Minibinder design against a T9SS type A sorting domain-containing protein

The binder covers a mostly nonpolar face of beta strands, together with the adjoining loops, on a T9SS type A sorting domain-containing protein from Ignavibacteria. It is a 77-residue minibinder that meets this surface with two helices and the long loop between them. All structures here are computed, and every gain or loss in binding is a prediction that has not been measured.

Target sequence: MAQNQTSSELPATMTVSNYPNPFNPTTTISYQLPEKSFVTIKVFDILGNEVATLVNENKSAGYHSVVFDASSTERSRGITSGVYIYTLSANGIVHTKKMLLTK

Starting binder: DSDDDEAKKIFKKHEKKFVKDWKKILKAVKNGKFPDDWDDFDFEPFDVSGFSGDEFDRMWKKFMKKVRKEAKKILKQ

In silico complex, binder last:
Amino acid sequence: MAQNQTSSELPATMTVSNYPNPFNPTTTISYQLPEKSFVTIKVFDILGNEVATLVNENKSAGYHSVVFDASSTERSRGITSGVYIYTLSANGIVHTKKMLLTK
Amino acid sequence: DSDDDEAKKIFKKHEKKFVKDWKKILKAVKNGKFPDDWDDFDFEPFDVSGFSGDEFDRMWKKFMKKVRKEAKKILKQ
Repeated sequence: MAQNQTSSELPATMTVSNYPNPFNPTTTISYQLPEKSFVTIKVFDILGNEVATLVNENKSAGYHSVVFDASSTERSRGITSGVYIYTLSANGIVHTKKMLLTK
Repeated sequence: DSDDDEAKKIFKKHEKKFVKDWKKILKAVKNGKFPDDWDDFDFEPFDVSGFSGDEFDRMWKKFMKKVRKEAKKILKQ
């Protein structure tokens, strides 16, 4: 039987984090899903304004990531050094995290 | 009915804590002075598996509306 290294473990729990933190101007938000889920990831400035929606679709079980680029076009107005908040919504649970943009 | 009052109390407590936590971050950013517990401070995950999608949407909009209202007040100080 050949080794099946791609059939390795699925995550047991839903988690989210970002790296680097602090970041300038990009950070990767990594998340894991124990089961197929409709995932929403949004970024807010500290004033509560939504500055980005990074994910809003079905995702398979497993490990995922998405890049937040604070220099990107449509929402770059109002994106300055400071604390930002992001949310991961999936499987009836909302995780909320803070991250720091340093220029 | 005490069951209705308990459900309202639970929703209000969660909203109150969420807004309080967001305000703590906002004040730290405005003042440029982060509290000693900054690294330990994080938002508690909110379990909405028992609510309809409409209830969650209303609750989230309510949370964010209150956050923006409080942020405007803090900026005016």

At the start, the binder's first helix lays Trp22 against target Phe44, Ile46, Gly48 and Ile85. Its loop follows the target strand from Gly92 to Lys98, making backbone hydrogen bonds. Its second helix crosses target Val94, Phe44, Gly48 and Leu47. Each round alters the incumbent, the best design so far, and is compared with it. All changes are to the binder.

Round 1 makes the change Ile25→Tyr in the first helix, and the result is inferior by the score. The isoleucine rests against target Ile46, Val83 and Lys98, whereas the tyrosine finds no lasting partner. Binder Trp22 also loses its hydrogen bond to the backbone of target Ile46. The ring is probably too bulky for a space that suits an aliphatic side chain. The starting design remains the incumbent.

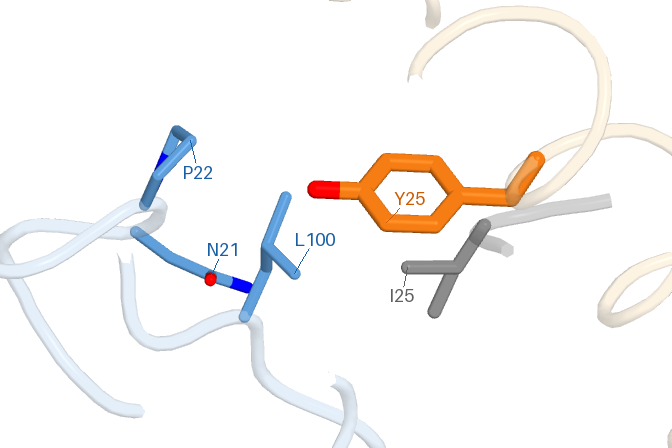
Ile25→Tyr near target Asn21, Pro22 and Leu100, with the old binder laid onto the new pose; in the close-ups the old side chain is gray, the new one orange and target residues blue. Dashes in these pictures mark polar contacts in a single prediction; the text goes by what most predictions agree on, which may be fewer bonds.

Round 2 tries Val29→Met, a turn further along that helix. By the score it is inferior, and it is dropped. Both side chains touch target Val83, so the contacts do not explain the loss. Methionine may simply bring extra flexibility without reaching anything new.

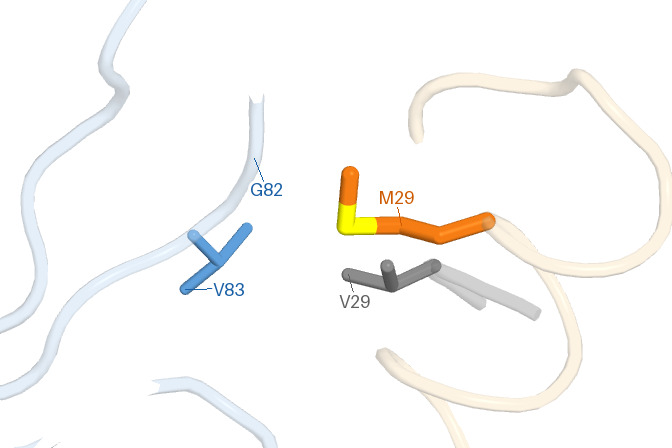
Val29→Met beside target Gly82 and Val83.

Round 3 combines Phe43→Thr and Asp47→Phe in the loop with Trp60→His in the second helix, and proves far inferior by the score. The variant cannot be placed reliably on the target. In the incumbent, Phe43 covers target Ile85 and Thr96, Asp47 touches target Ile93, and Trp60 spans target Phe44, Thr87 and Val94. Replacing two large aromatics with smaller, more polar residues plausibly removes too much buried surface, though the blame cannot be divided. None of the changes is kept.

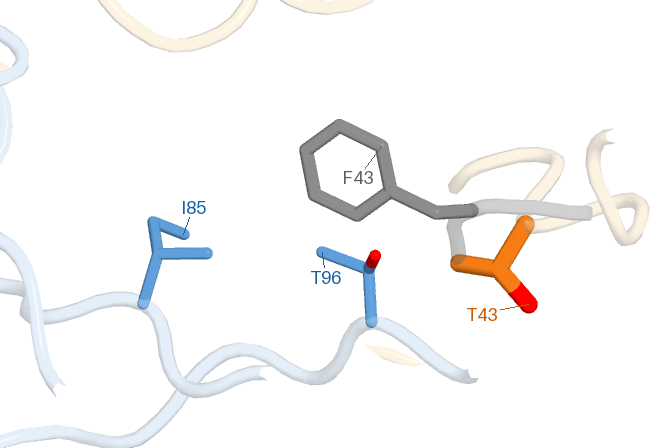
Phe43→Thr with target Ile85 and Thr96, the variant laid onto the earlier design's pose.

In round 4, Phe43→Arg and Asp47→Glu in the loop join Arg68→Lys in the second helix. The set is inferior by the score and is discarded. The binder shifts: Arg43 does not take over the phenylalanine's nonpolar contacts, and Glu47 lies against target His95 instead of Ile93. Lys68 touches target Leu47 but lacks the arginine's hydrogen bond to the backbone of target Gly48. The binder's loop also loses backbone hydrogen bonds to target Val94 and Lys98.

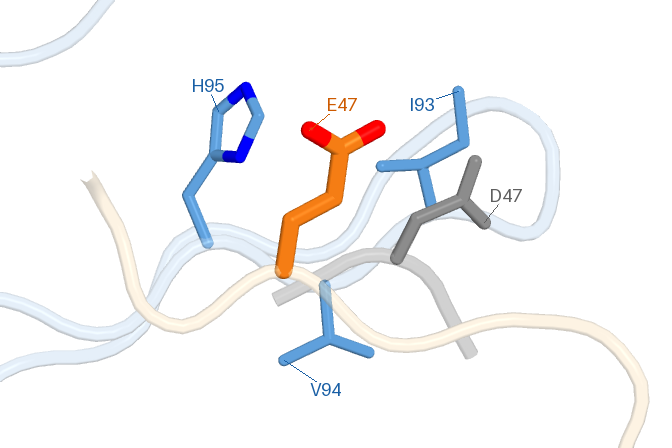
Asp47→Glu with target Ile93, Val94 and His95, the old binder laid onto the new pose.

Round 5 takes Asp47→Glu alone, which is superior by the score and gives a new incumbent. Glutamate keeps the contact with target Ile93, and its extra methylene may fit that nonpolar neighbour better. Binder Phe56 gains target Ser89, while binder Ser49 loses a backbone hydrogen bond to target Gly92, so the contacts give no clear cause. The previous round's loss probably came from the other two changes.

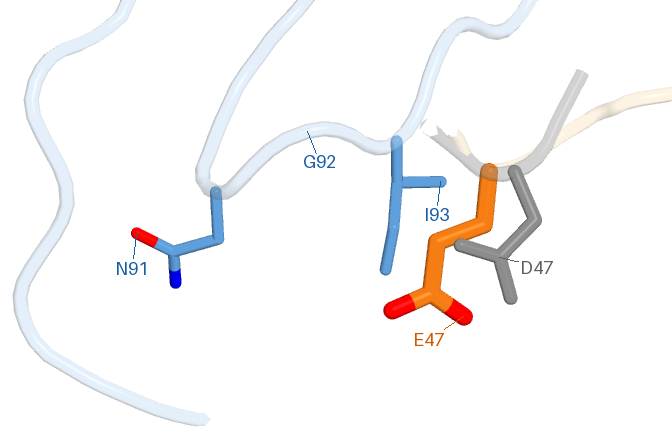
Asp47→Glu next to target Asn91, Gly92 and Ile93.

Round 6 brings Ile25→Leu in the first helix, Glu47→Arg in the loop and Leu75→Phe near the end of the second helix. The score rates this combination superior, and all three are carried forward. Each keeps its predecessor's partners: target Ile46 and Lys98 for Leu25, target Ile93 for Arg47, and target Leu47 for Phe75. In the binder's loop, Phe34 now reaches target Lys98, Pro35 target Leu100 and Trp38 target Asn21, although Asp42 gives up its salt bridge to target Lys97. The broader loop contact may account for the gain, but no single change can be credited.

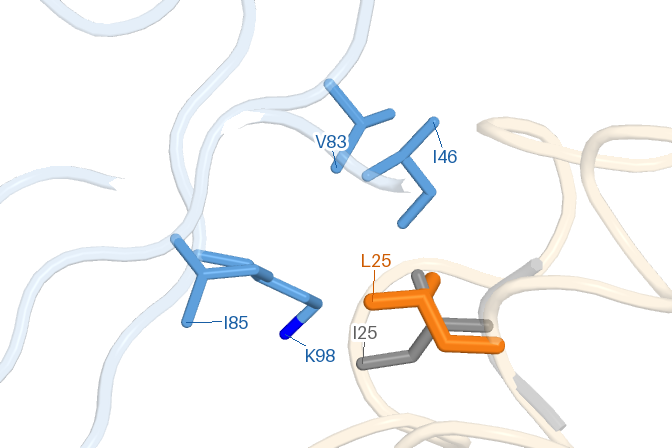
Ile25→Leu among target Ile46, Val83, Ile85 and Lys98.

Round 7 puts Asp42→Glu and Pro45→Arg in the loop and Met64→Lys in the second helix. This variant is far inferior by the score and is set aside. The incumbent's Asp42 forms a salt bridge with target Lys98, which Glu42 only grazes. Arg45 keeps the proline's contact with target His95 and adds Ile93. Lys64 hydrogen-bonds to target Asn49 but leaves target Phe44, as does binder Trp22. The new polar contact seems a poor exchange for the salt bridge and the cover over that aromatic ring.

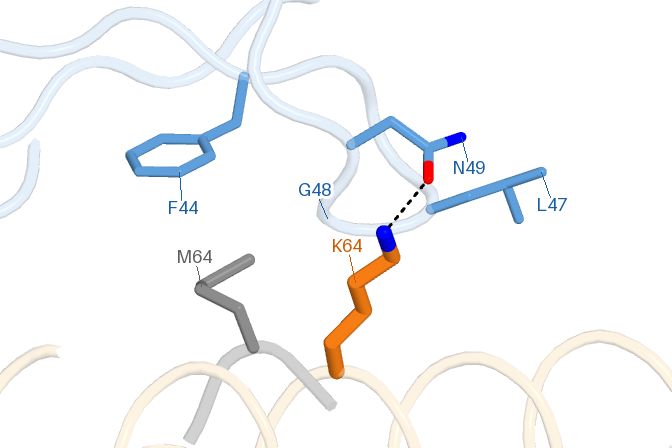
Met64→Lys with target Phe44, Leu47, Gly48 and Asn49.

Arg68→Phe, in the second helix, comes out far inferior by the score in round 8 and is not kept. Arginine lies along target Gly48 and Asn49 and hydrogen-bonds to the Gly48 backbone. Phenylalanine has no side-chain donor and only brushes target Leu47 and Asn49. This target loop appears to favor a long side chain that can reach its backbone oxygen.

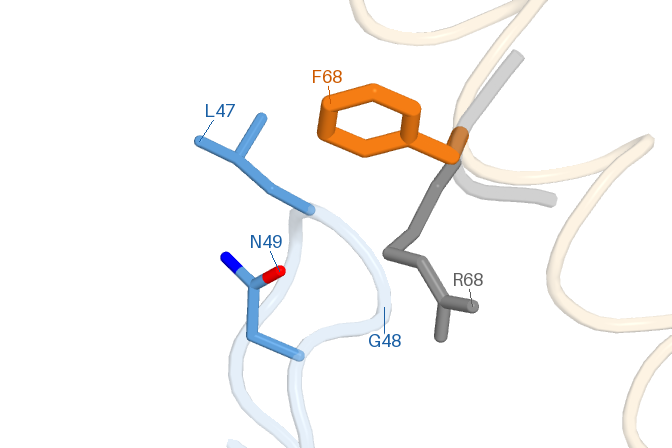
Arg68→Phe facing target Leu47, Gly48 and Asn49.

Round 9 tests Ala71→Ile, one turn further on, and the two designs are about level by the score. Either side chain touches target Leu47, while binder Met64 loses its contact with target Gly48. The added bulk seems to be tolerated without bringing any benefit, so the incumbent keeps alanine.

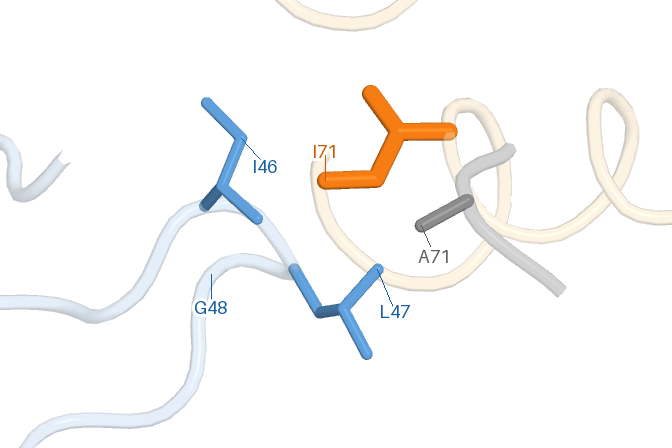
Ala71→Ile beside target Ile46, Leu47 and Gly48.

With Pro45→Ile in the loop, round 10 gives a design far inferior by the score. Proline sits against target His95, whereas isoleucine ends up at target Gly92, hydrogen-bonded backbone to backbone. Binder Phe41 loses target Lys98, and Trp38 loses target Asn21. The loop appears to have slid along the target strand, suggesting that proline's rigid ring helps hold it in place. Proline stays.

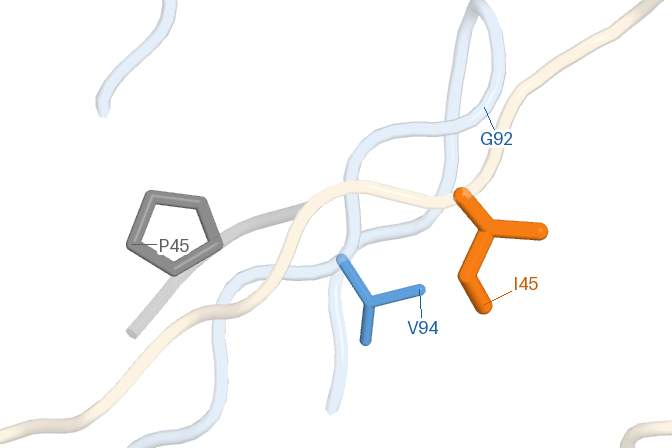
Pro45→Ile with target Gly92 and Val94, the old binder laid onto the new pose.

Round 11 changes Phe34→Ile, early in the loop, and the score finds it inferior. The phenylalanine spans target Val83 and Lys98, but the shorter isoleucine makes only a glancing contact with Val83. Nearby, binder Pro35 and Trp38 let go of target Leu100 and Asn21. The ring's reach is probably needed here, and the incumbent retains it.

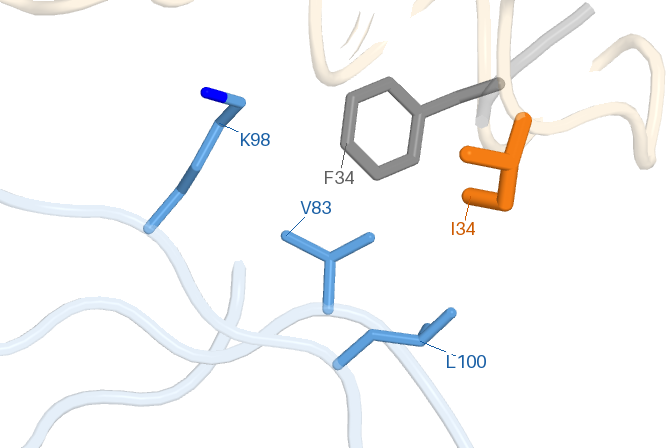
Phe34→Ile near target Val83, Lys98 and Leu100.

Round 12 joins Phe43→Tyr and Phe46→Tyr in the loop with Arg68→Asn in the second helix. Together they are far inferior by the score, and none is adopted. Tyr43 leaves target Ile85 and scarcely meets Thr96. Tyr46 loses both the side-chain contact and the backbone hydrogen bond that Phe46 makes with target Val94. Asn68 bonds to the backbone of target Leu47 instead of Gly48. The added hydroxyls may be hard to accommodate on this nonpolar face, but their effect cannot be separated from that of shortening residue 68.

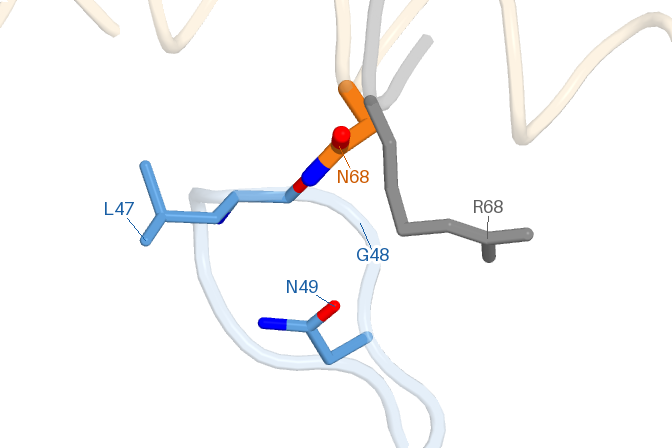
Arg68→Asn with target Leu47, Gly48 and Asn49.

In round 13, the loop change Val48→Ile is roughly even by the score. Both residues hydrogen-bond to target Gly92 through the backbone, an interaction that an extra methyl group would hardly affect. The incumbent is unchanged.

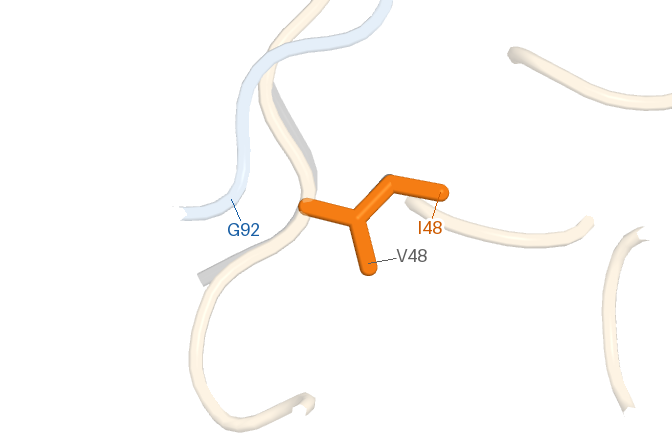
Val48→Ile beside target Gly92.

Round 14 turns to Arg68→Glu in the second helix, which is inferior by the score and goes no further. Glutamate only skims target Leu47 and Asn49, and its carboxylate cannot donate the hydrogen bond to target Gly48. That missing bond is common to every replacement tried here so far, which points to it as a likely cause. The contacts do not show why glutamate costs less than phenylalanine.

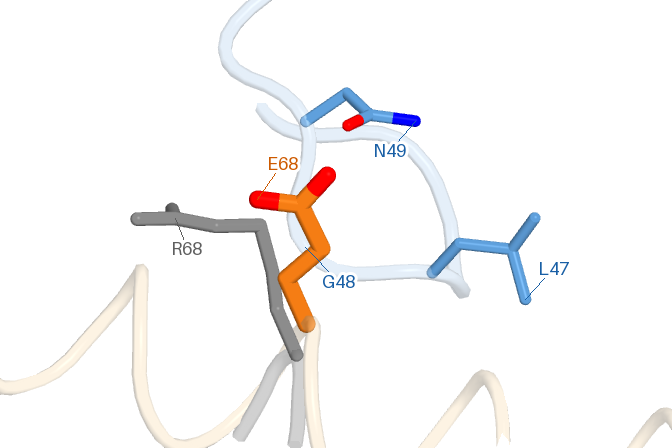
Arg68→Glu facing target Leu47, Gly48 and Asn49.

Val67→Asp, the neighbouring change in round 15, is far inferior by the score and is rejected. Valine has only a slight contact with target Leu47 and Gly48, yet with aspartate that contact disappears and the whole binder moves. Binder Trp22 loses target Phe44 and Trp60 loses target Val94, while Asp57 gains a salt bridge to target Lys42. Valine may support the binder's own nonpolar core, where a charge would be disruptive.

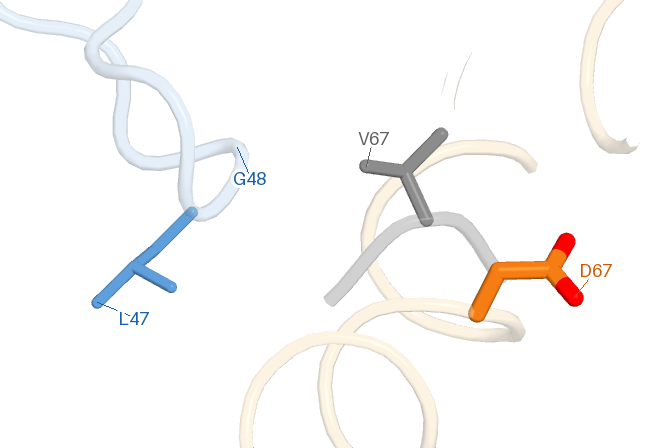
Val67→Asp near target Leu47 and Gly48.

Round 16 makes the single loop change Phe43→Ser. By the score the variant is far inferior, so phenylalanine remains. The small, polar serine cannot maintain the contact with target Ile85 and Thr96. Binder Phe41 moves onto both, evidently without making up the loss. This isolates a position also altered in rounds 3, 4 and 12, and suggests that the site favors a large, wholly nonpolar side chain.

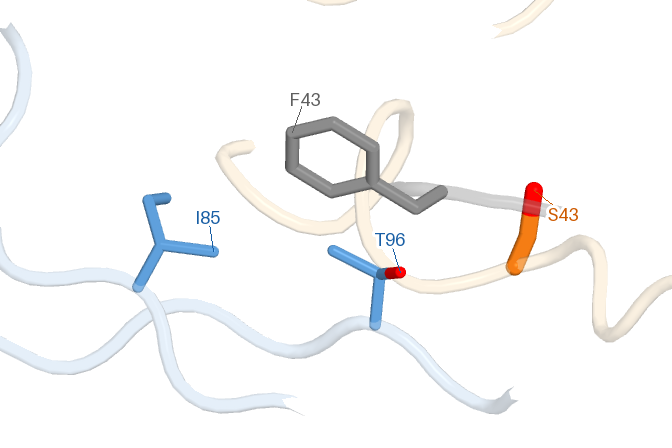
Phe43→Ser with target Ile85 and Thr96.

Round 17 introduces Pro35→Asp in the loop, and the outcome is inferior by the score. Proline leans on target Leu100, while aspartate holds no consistent contact. Binder Phe34 and Trp38 also lose target Lys98 and Asn21. A charged, more flexible residue probably suits both the leucine and the loop's shape less well, and the change is dropped.

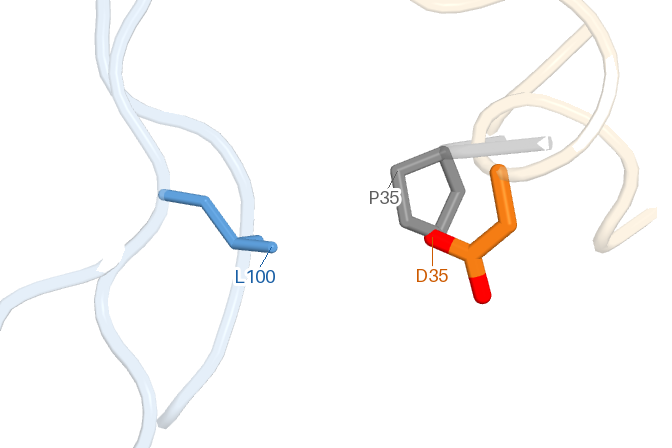
Pro35→Asp near target Leu100.

In round 18, Phe75→Ile near the end of the second helix is superior by the score and enters the incumbent. Isoleucine keeps the contact with target Leu47, and binder Leu26 now touches that leucine too. The smaller side chain may let both helices close around it.

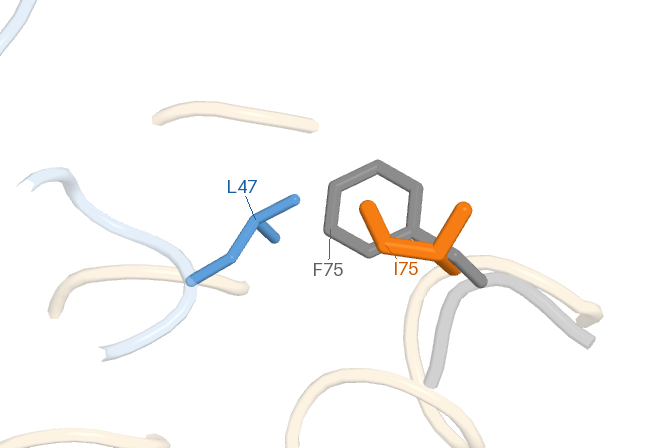
Phe75→Ile against target Leu47.

The round 18 design is the best overall, far superior to the start by the score, and its interface is predicted with confidence. Its net changes are Ile25→Leu, Asp47→Arg and Leu75→Ile. In this model, binder Arg47 also hydrogen-bonds to the backbone of target Asn91.

Final binder: DSDDDEAKKIFKKHEKKFVKDWKKLLKAVKNGKFPDDWDDFDFEPFRVSGFSGDEFDRMWKKFMKKVRKEAKKIIKQ

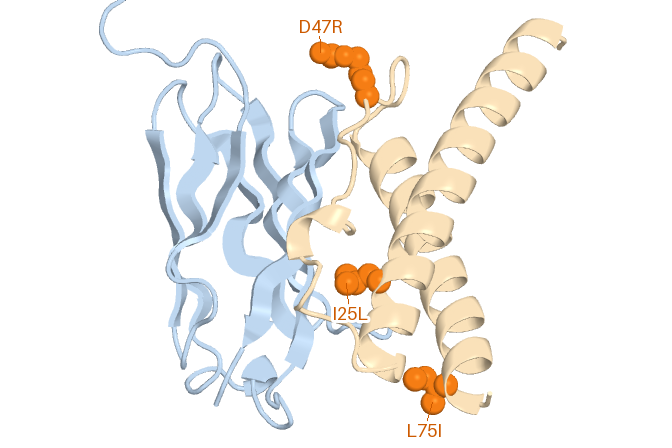
The whole final complex, with the target pale blue, the binder pale orange and the side chains that differ from the start as orange spheres.

The predictions favor a binder that covers the target's nonpolar strand face with large side chains: Trp22, Trp60 and Met64 around target Phe44, and Phe43 by target Thr96. The tryptophans and methionine are supported mainly by their contacts, since none is changed alone. Aliphatic residues at binder positions 25, 26, 71 and 75 suit target Ile46 and Leu47, and arginine is the preferred residue at 68 for reaching the target Gly48 backbone. The binder's loop does best with backbone hydrogen bonds to target Gly92, Val94 and Lys98, with Phe34, Pro35 and Pro45 retained, and with a long side chain at 47, where either charge is accepted. The predictions disfavor small or polar residues at binder position 43, aspartate at 35 or 67, tyrosine at 25, methionine at 29, and changes that pull the loop off the target strand.